The target is glutaredoxin from Finegoldia: MFEINVYTTNDDPLYDKTIKCIKDVLGEEDFNTYVRVLNIAKNEVSKEFLLENKINCVPVVRCNNYLVVGYDPEKIEKYINKGFDEYMQSKK

The starting binder is a 115-residue nanobody: QVQLQESGGGLVQAGGSLRLSCAASGSIVSISMMTWYRQAPGKQREWVATMLPDEQLVYASSVEGRFTLSRDNAKNTVYLQMNSLKPEDTAVYYCNLFSLLGSYWGQGTQVTVSS

Backbone model:
Amino acid sequence: MFEINVYTTNDDPLYDKTIKCIKDVLGEEDFNTYVRVLNIAKNEVSKEFLLENKINCVPVVRCNNYLVVGYDPEKIEKYINKGFDEYMQSKK
Amino acid sequence: QVQLQESGGGLVQAGGSLRLSCAASGSIVSISMMTWYRQAPGKQREWVATMLPDEQLVYASSVEGRFTLSRDNAKNTVYLQMNSLKPEDTAVYYCNLFSLLGSYWGQGTQVTVSS
Repeated sequence: MFEINVYTTNDDPLYDKTIKCIKDVLGEEDFNTYVRVLNIAKNEVSKEFLLENKINCVPVVRCNNYLVVGYDPEKIEKYINKGFDEYMQSKK
Repeated sequence: QVQLQESGGGLVQAGGSLRLSCAASGSIVSISMMTWYRQAPGKQREWVATMLPDEQLVYASSVEGRFTLSRDNAKNTVYLQMNSLKPEDTAVYYCNLFSLLGSYWGQGTQVTVSS
């Protein structure tokens, strides 16, 4: 059950850049397969997760236990690749 | 309740500079996402630049290299230094403070760039 979560809200100014970055890393097919977009204005569990982790802004990209707060394309690529490696190891 | 006050707008000739300020009531600026938007008459509101709590700075391509964000946490104020101003920069500039606890807007400050 490998998934990548993108935490956002209504009118997130960095959302489009973040989505483009993730698509550049994964390609369209893997993006559609693994990425879930979570709008904290509509999803209290997602909002609570961010607050429990002392995160007060969006976007946030979560892959396994890795979090990228804000727009950081180098970390997004790094943590998506690392999360895929861990997922492939766990299938053995 | 967070209140935001923009200041520093005015009339300036093309090529000139202005520094906008966005002062917040309370010490929430250092943990919040601070965004500048602008709106010219008859146009939709346009994103300009965002400062994240960790001081990551992101700019719209139309202003990158000319505008610079900074903040003074002791004064709970974010600044937008606008250099090499062009007539198309003419707009009302709004600051927005976002956190998971709320989103707050200032009343705006007019920037007018004459040729």

The site is mostly loops. The nanobody's CDR1, CDR2 and framework Trp47 cover a largely nonpolar patch around target Pro13, Leu14, Cys57 and Tyr71, while CDR3 reaches a helix bearing target Lys47, Leu50 and Leu51. Numbering is sequential along each chain and follows no antibody scheme. Structures and outcomes alike are computed: a prediction, not an assay, decides each verdict.

The first mutant changes Val58 to Ala in CDR2, where the valine rests against target Leu14 and Lys17. The computed verdict is strongly detrimental, and the complex can no longer be placed reliably. Losing two methyl groups probably strips useful cover from the target leucine. The starting sequence remains the working design.

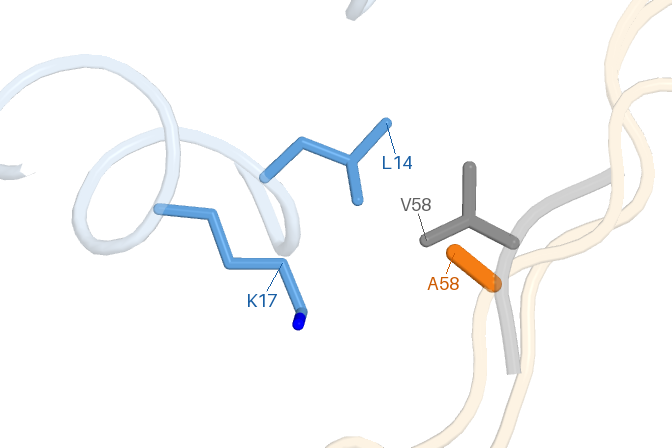
Binder Val58 to Ala beside target Leu14 and Lys17, with the old side chain gray, the new one orange and target residues blue. Each close-up shows one of several predicted models, with close polar atoms joined by dashes; the text goes by what most predictions agree on, which may be fewer bonds.

Next come Met33 to Gln in CDR1 and Phe98 to Leu in CDR3. Both original residues touch target Cys57 and Val58, the methionine also meeting Pro13 and the phenylalanine Thr9. The predicted binding outlook is positive, and both mutations enter the working design. Gln33 only grazes the target, and Leu98 keeps just the Thr9 contact. Thinner packing does not explain the gain, and neither mutation can be credited alone.

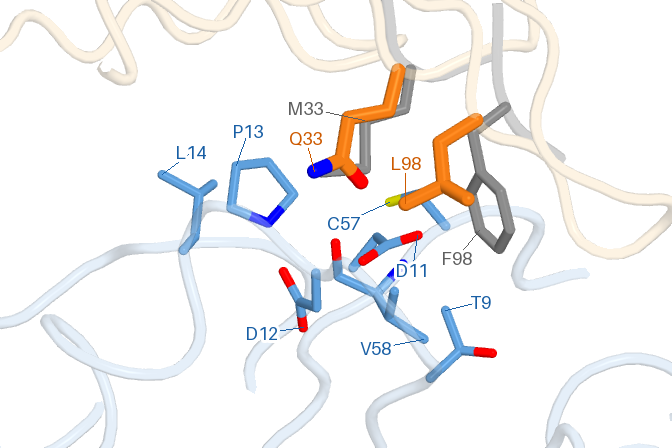
Binder Met33 to Gln and Phe98 to Leu, near target Thr9, Pro13, Cys57 and Val58.

Ile31 to Leu in CDR1 is paired with Leu100 to Tyr in CDR3. Ile31 has no consistent partner, whereas Leu100 nestles among target Ile40, Leu50, Leu51 and Asn56, its backbone hydrogen-bonding to Lys47. Together the mutations give a severely compromised predicted affinity and are dropped. No dependable binding mode emerges, perhaps because the tyrosine ring is too large for that pocket.

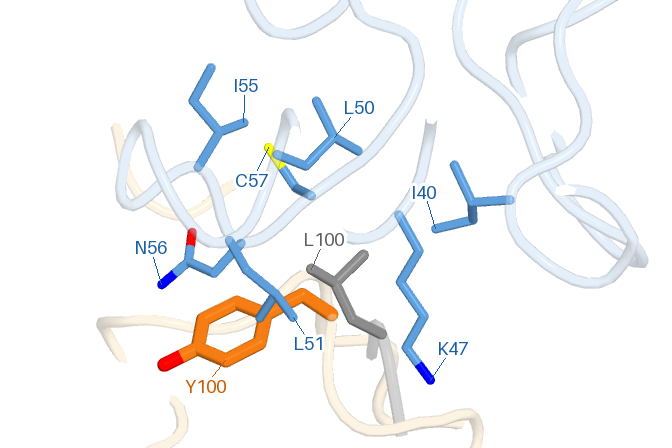
Binder Leu100 to Tyr among target Ile40, Lys47, Leu50, Leu51 and Asn56.

Within CDR2, Thr50 to Val comes with Gln56 to Tyr. The threonine touches target Leu14, and the glutamine lies against target Tyr71, hydrogen-bonding to its backbone. The pair is computed to be highly detrimental and is left behind. Val50 touches target Pro13 and Leu14, and binder Tyr37 and Trp47 gain hydrogen bonds to the backbones of target Asp11 and Pro13. Tyr56 still meets target Tyr71 but loses the hydrogen bond, which may outweigh those gains, though losing the Thr50 hydroxyl could also matter.

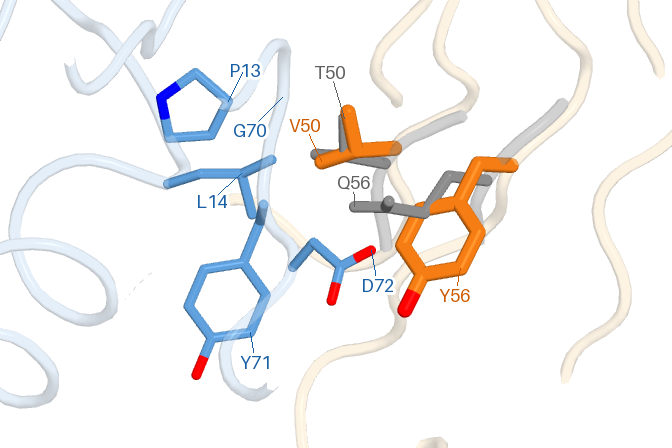
Binder Thr50 to Val and Gln56 to Tyr, near target Pro13, Leu14 and Tyr71.

Another mutant combines Leu52 to Arg in CDR2 with Leu100 to Asp. Leu52 lies on target Leu14 and Gly70, and Leu100 occupies the pocket by the helix. The modelled outlook for binding is very poor, with no trustworthy pose, so both leucines stay. Each mutation puts a charge against nonpolar surface, and the cost of shedding water could be responsible at either spot.

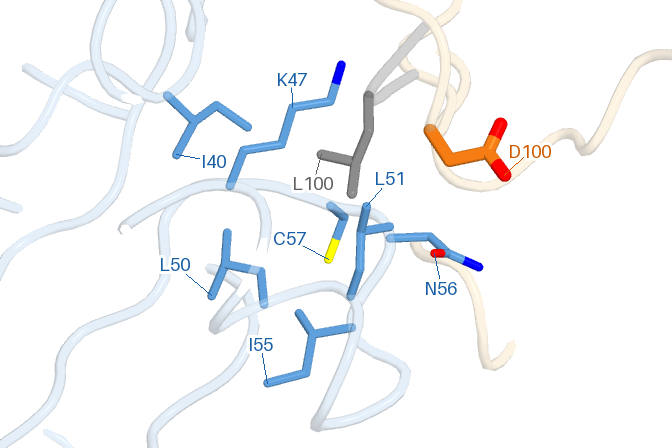
Binder Leu100 to Asp among target Ile40, Lys47, Leu50, Leu51 and Asn56.

Leu100 to Gln, on its own, alters the side chain facing target Ile40, Leu50 and Leu51. Predicted affinity falls sharply, and the mutation is discarded. The binder's placement becomes uncertain. Glutamine is close to leucine in size, so its polar amide is the likely problem in this greasy pocket.

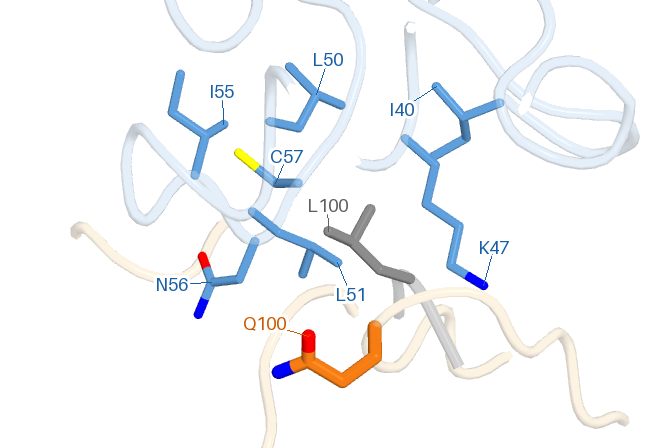
Binder Leu100 to Gln, with target Ile40, Leu50 and Leu51 nearby.

Leu100 to Met changes the same pocket residue. The computed verdict is detrimental, though less drastically so, and leucine is retained. Methionine preserves the pocket contacts and backbone hydrogen bond and adds packing against target Lys47, but binder Thr50 and Gln56 lose their packing on target Leu14 and Tyr71. The longer chain may nudge the nanobody enough to loosen CDR2.

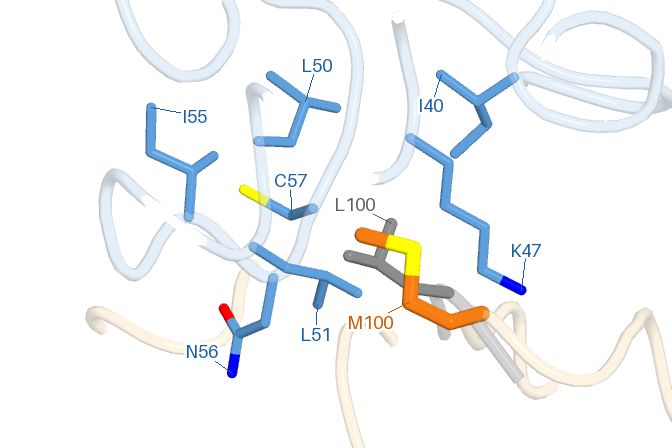
Binder Leu100 to Met, with target Ile40, Lys47, Leu50 and Leu51.

Thr50 to Ala shortens the CDR2 residue that touches target Leu14. The predicted binding outlook is strongly negative, and threonine stays. There is no reliable structure to inspect, but alanine presumably leaves a gap beside the target leucine, and it also lacks the hydroxyl.

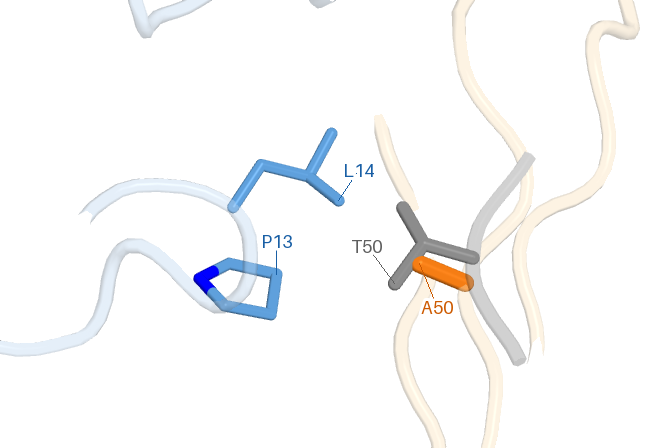
Binder Thr50 to Ala beside target Pro13 and Leu14.

Thr35 to Trp in CDR1 is combined with Thr50 to Lys. These threonines contact target Pro13 and Leu14, respectively. The mutations leave the expected affinity badly compromised and are not kept. The binder finds no convincing pose, plausibly because there is too little room for an indole or a long charged chain, though their effects cannot be separated.

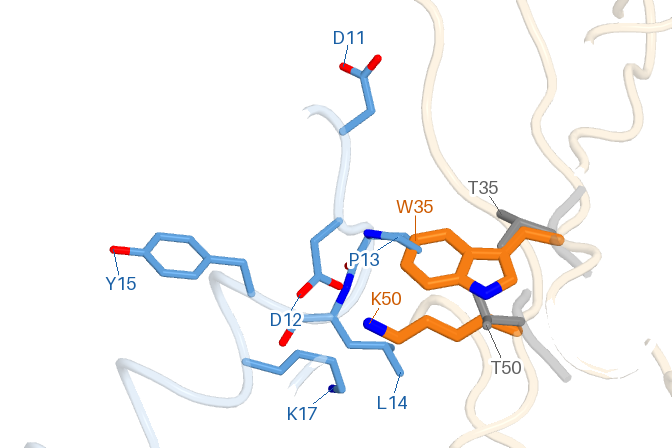
Binder Thr35 to Trp and Thr50 to Lys, laid onto the working design's pose near target Pro13 and Leu14.

Leu52 to Phe puts a ring where the binder leucine meets target Leu14 and Gly70. It is computed to be beneficial and joins the working design. Phe52 keeps both contacts and adds target Cys57, Pro59 and Tyr71, although binder Gln56 stops packing against that tyrosine. The broad aromatic face seems to bridge target loops that leucine only partly covers.

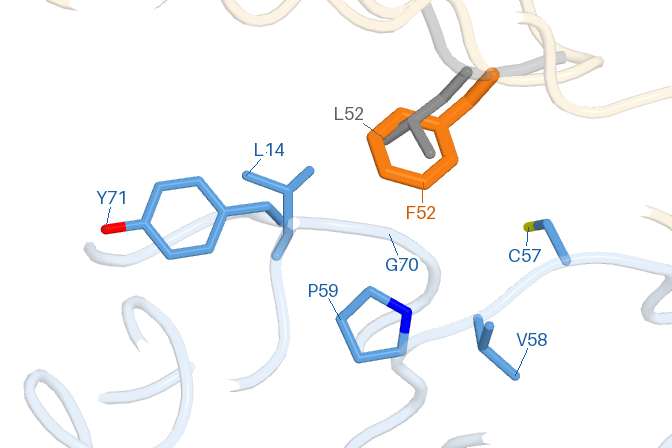
Binder Leu52 to Phe among target Leu14, Cys57, Pro59, Gly70 and Tyr71.

Leu100 to Val shortens the side chain held among target Ile40, Leu50, Leu51 and Asn56. The modelled binding outlook is positive, and valine is carried forward. It retains those neighbors and adds packing on target Lys47, while its backbone hydrogen bond moves from Lys47 to Asn56. Binder Pro53 loses contact with that asparagine. A compact hydrophobe probably lets CDR3 seat more comfortably while still filling the pocket.

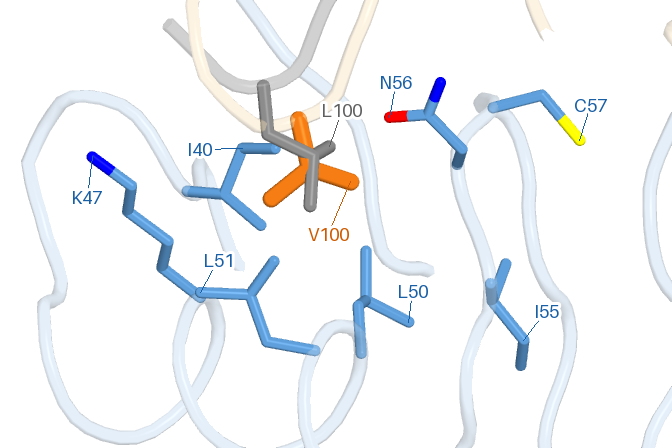
Binder Leu100 to Val among target Ile40, Lys47, Leu50, Leu51 and Asn56.

Next door in CDR3, Ser99 to Glu replaces a residue that just brushes target Asn56. Predicted affinity is greatly reduced, so serine stays. Glutamate makes equally little contact, but the backbones of binder Ile31 and Val100 both lose their hydrogen bonds to target Asn56. That loss probably outweighs the new packing of binder Gln56 and Leu98 on target Tyr71 and Val58.

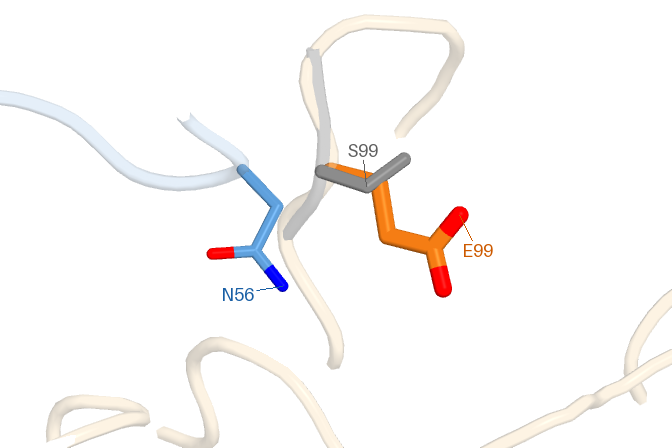
Binder Ser99 to Glu beside target Asn56.

Glu55 to Gly and Gln56 to Arg come together in CDR2. Glu55 has no lasting contact, while Gln56 hydrogen-bonds to the backbone of target Tyr71. The computed verdict is beneficial, and the working design takes both. Gly55 also makes no lasting contact and Arg56 keeps the bond, so the contacts offer no explanation. A more positive charge or a more flexible turn might contribute.

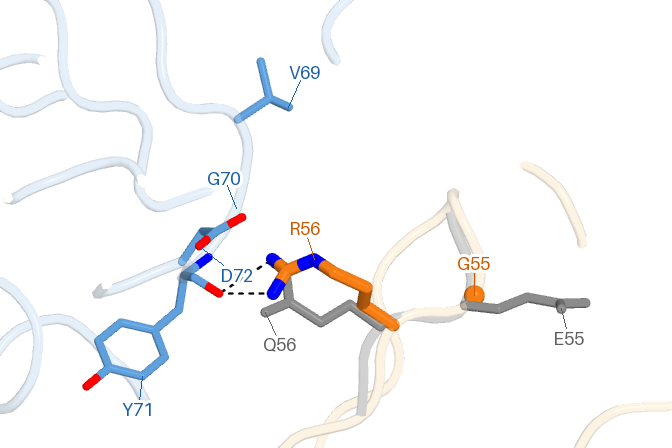
Binder Glu55 to Gly and Gln56 to Arg, near target Val69, Gly70, Tyr71 and Asp72.

Ile31 to Leu now appears alone, at a CDR1 position whose backbone bonds to target Asn56. The predicted outlook is neutral, and isoleucine is retained. Leucine keeps the bond, and binder Thr35 picks up target Pro13. A main-chain contact should care little which isomer is present. This also points to Tyr100 as the trouble in the earlier pair, although the background has since changed.

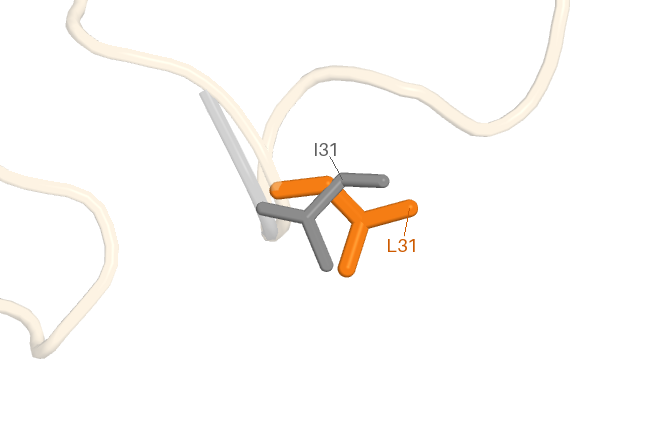
Binder Ile31 to Leu, with no target residue close enough to be drawn.

Pro53 to Leu replaces a CDR2 residue resting on target Cys57. It gives a much weaker predicted affinity and is set aside. Leucine, though larger, makes no persistent target contact. Proline probably both supplies the contact and holds the turn beside binder Phe52 in shape.

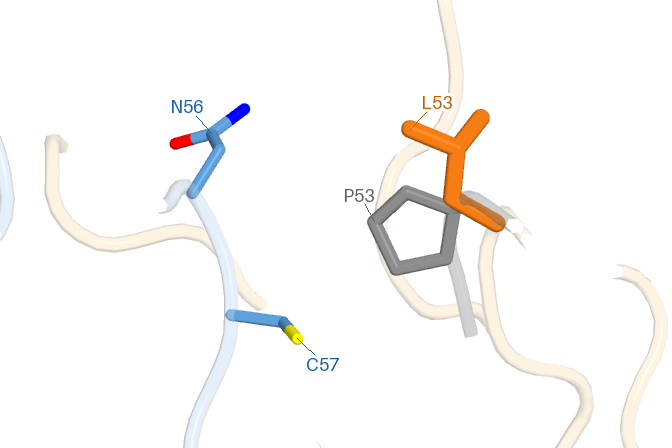
Binder Pro53 to Leu beside target Asn56 and Cys57.

Phe52 to Tyr adds a hydroxyl to the ring lying among target Leu14, Cys57, Pro59, Gly70 and Tyr71. The computed effect is inconsequential, and phenylalanine stays. Tyrosine hydrogen-bonds to the backbones of target Val58 and Tyr71 but gives up the Pro59 contact. The new bonds may only repay the lost packing and the cost of burying a hydroxyl.

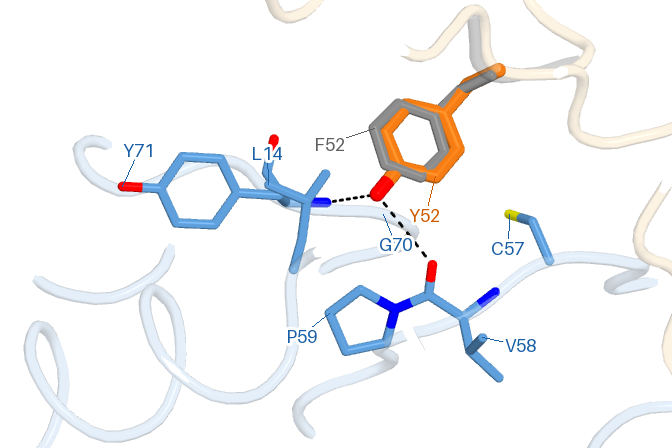
Binder Phe52 to Tyr among target Leu14, Val58, Pro59 and Tyr71.

Ser32 to Asp changes a CDR1 residue in glancing contact with target Asn56. The modelled binding outlook is strongly negative, and serine is kept. Aspartate packs against that asparagine and hydrogen-bonds to it, and binder Thr35, Pro53 and Leu98 gain contacts. However, binder Ile31 and Val100 again lose their backbone bonds to it, suggesting that the new interaction displaces more valuable ones.

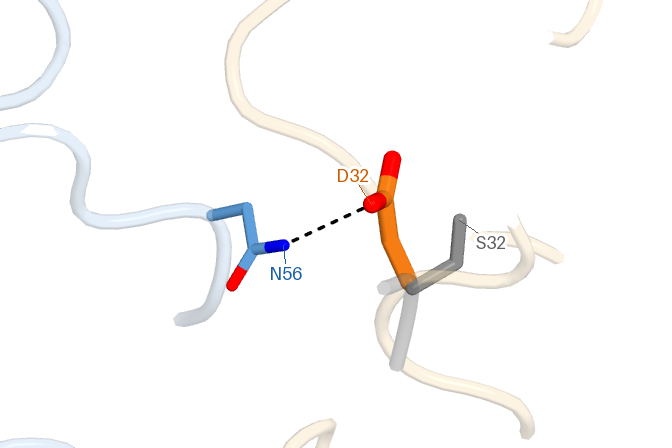
Binder Ser32 to Asp beside target Asn56.

Leu57 to Thr alters a CDR2 residue with no regular target partner. Predicted affinity is essentially conserved, and the working design keeps leucine. Threonine does not engage the target either, which probably explains the indifference.

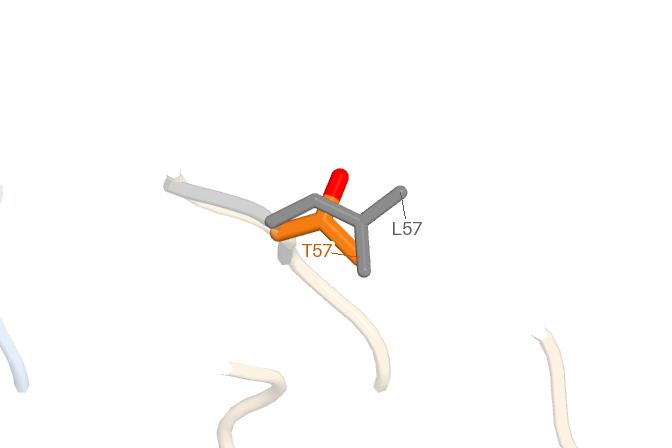
Binder Leu57 to Thr, with no target residue near enough to be drawn.

The best design overall carries Met33 to Gln, Leu52 to Phe, Glu55 to Gly, Gln56 to Arg, Phe98 to Leu and Leu100 to Val. It is predicted to bind far better than the start, with a confidently modelled interface. Its sequence is: QVQLQESGGGLVQAGGSLRLSCAASGSIVSISQMTWYRQAPGKQREWVATMFPDGRLVYASSVEGRFTLSRDNAKNTVYLQMNSLKPEDTAVYYCNLLSVLGSYWGQGTQVTVSS

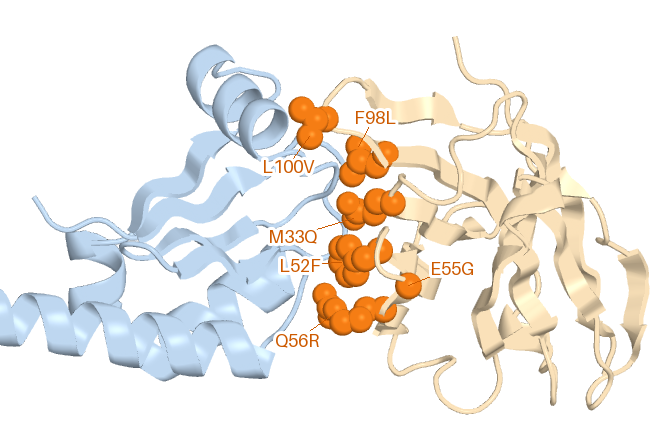
The whole final complex, target pale blue and binder pale orange, with side chains that differ from the start as orange spheres.

The predictions favor closely fitted nonpolar side chains in two places. Around target Pro13, Leu14 and Cys57, they favor an aromatic ring at binder position 52, either Phe or Tyr, with Thr50, Pro53 and Val58 preserved and framework Tyr37 and Trp47 completing the cover. In the pocket by target Ile40, Leu50 and Leu51, they favor a compact aliphatic residue at binder position 100, with Val ahead of Leu and Leu ahead of Met.

Hydrogen bonds tie these patches together. Binder Gln33 and Arg56 reach the backbones of target Val58 and Tyr71, binder Ser103 bonds to target Asp11, and the backbones of binder Ile31 and Val100 hold target Asn56. The binder tolerates Leu at 31 and Thr at 57. The predictions argue against trimming its positions 50 or 58 to alanine, making 100 polar or bulky, and placing acidic side chains at 32 or 99, where added contacts come at the expense of the backbone bonds to target Asn56.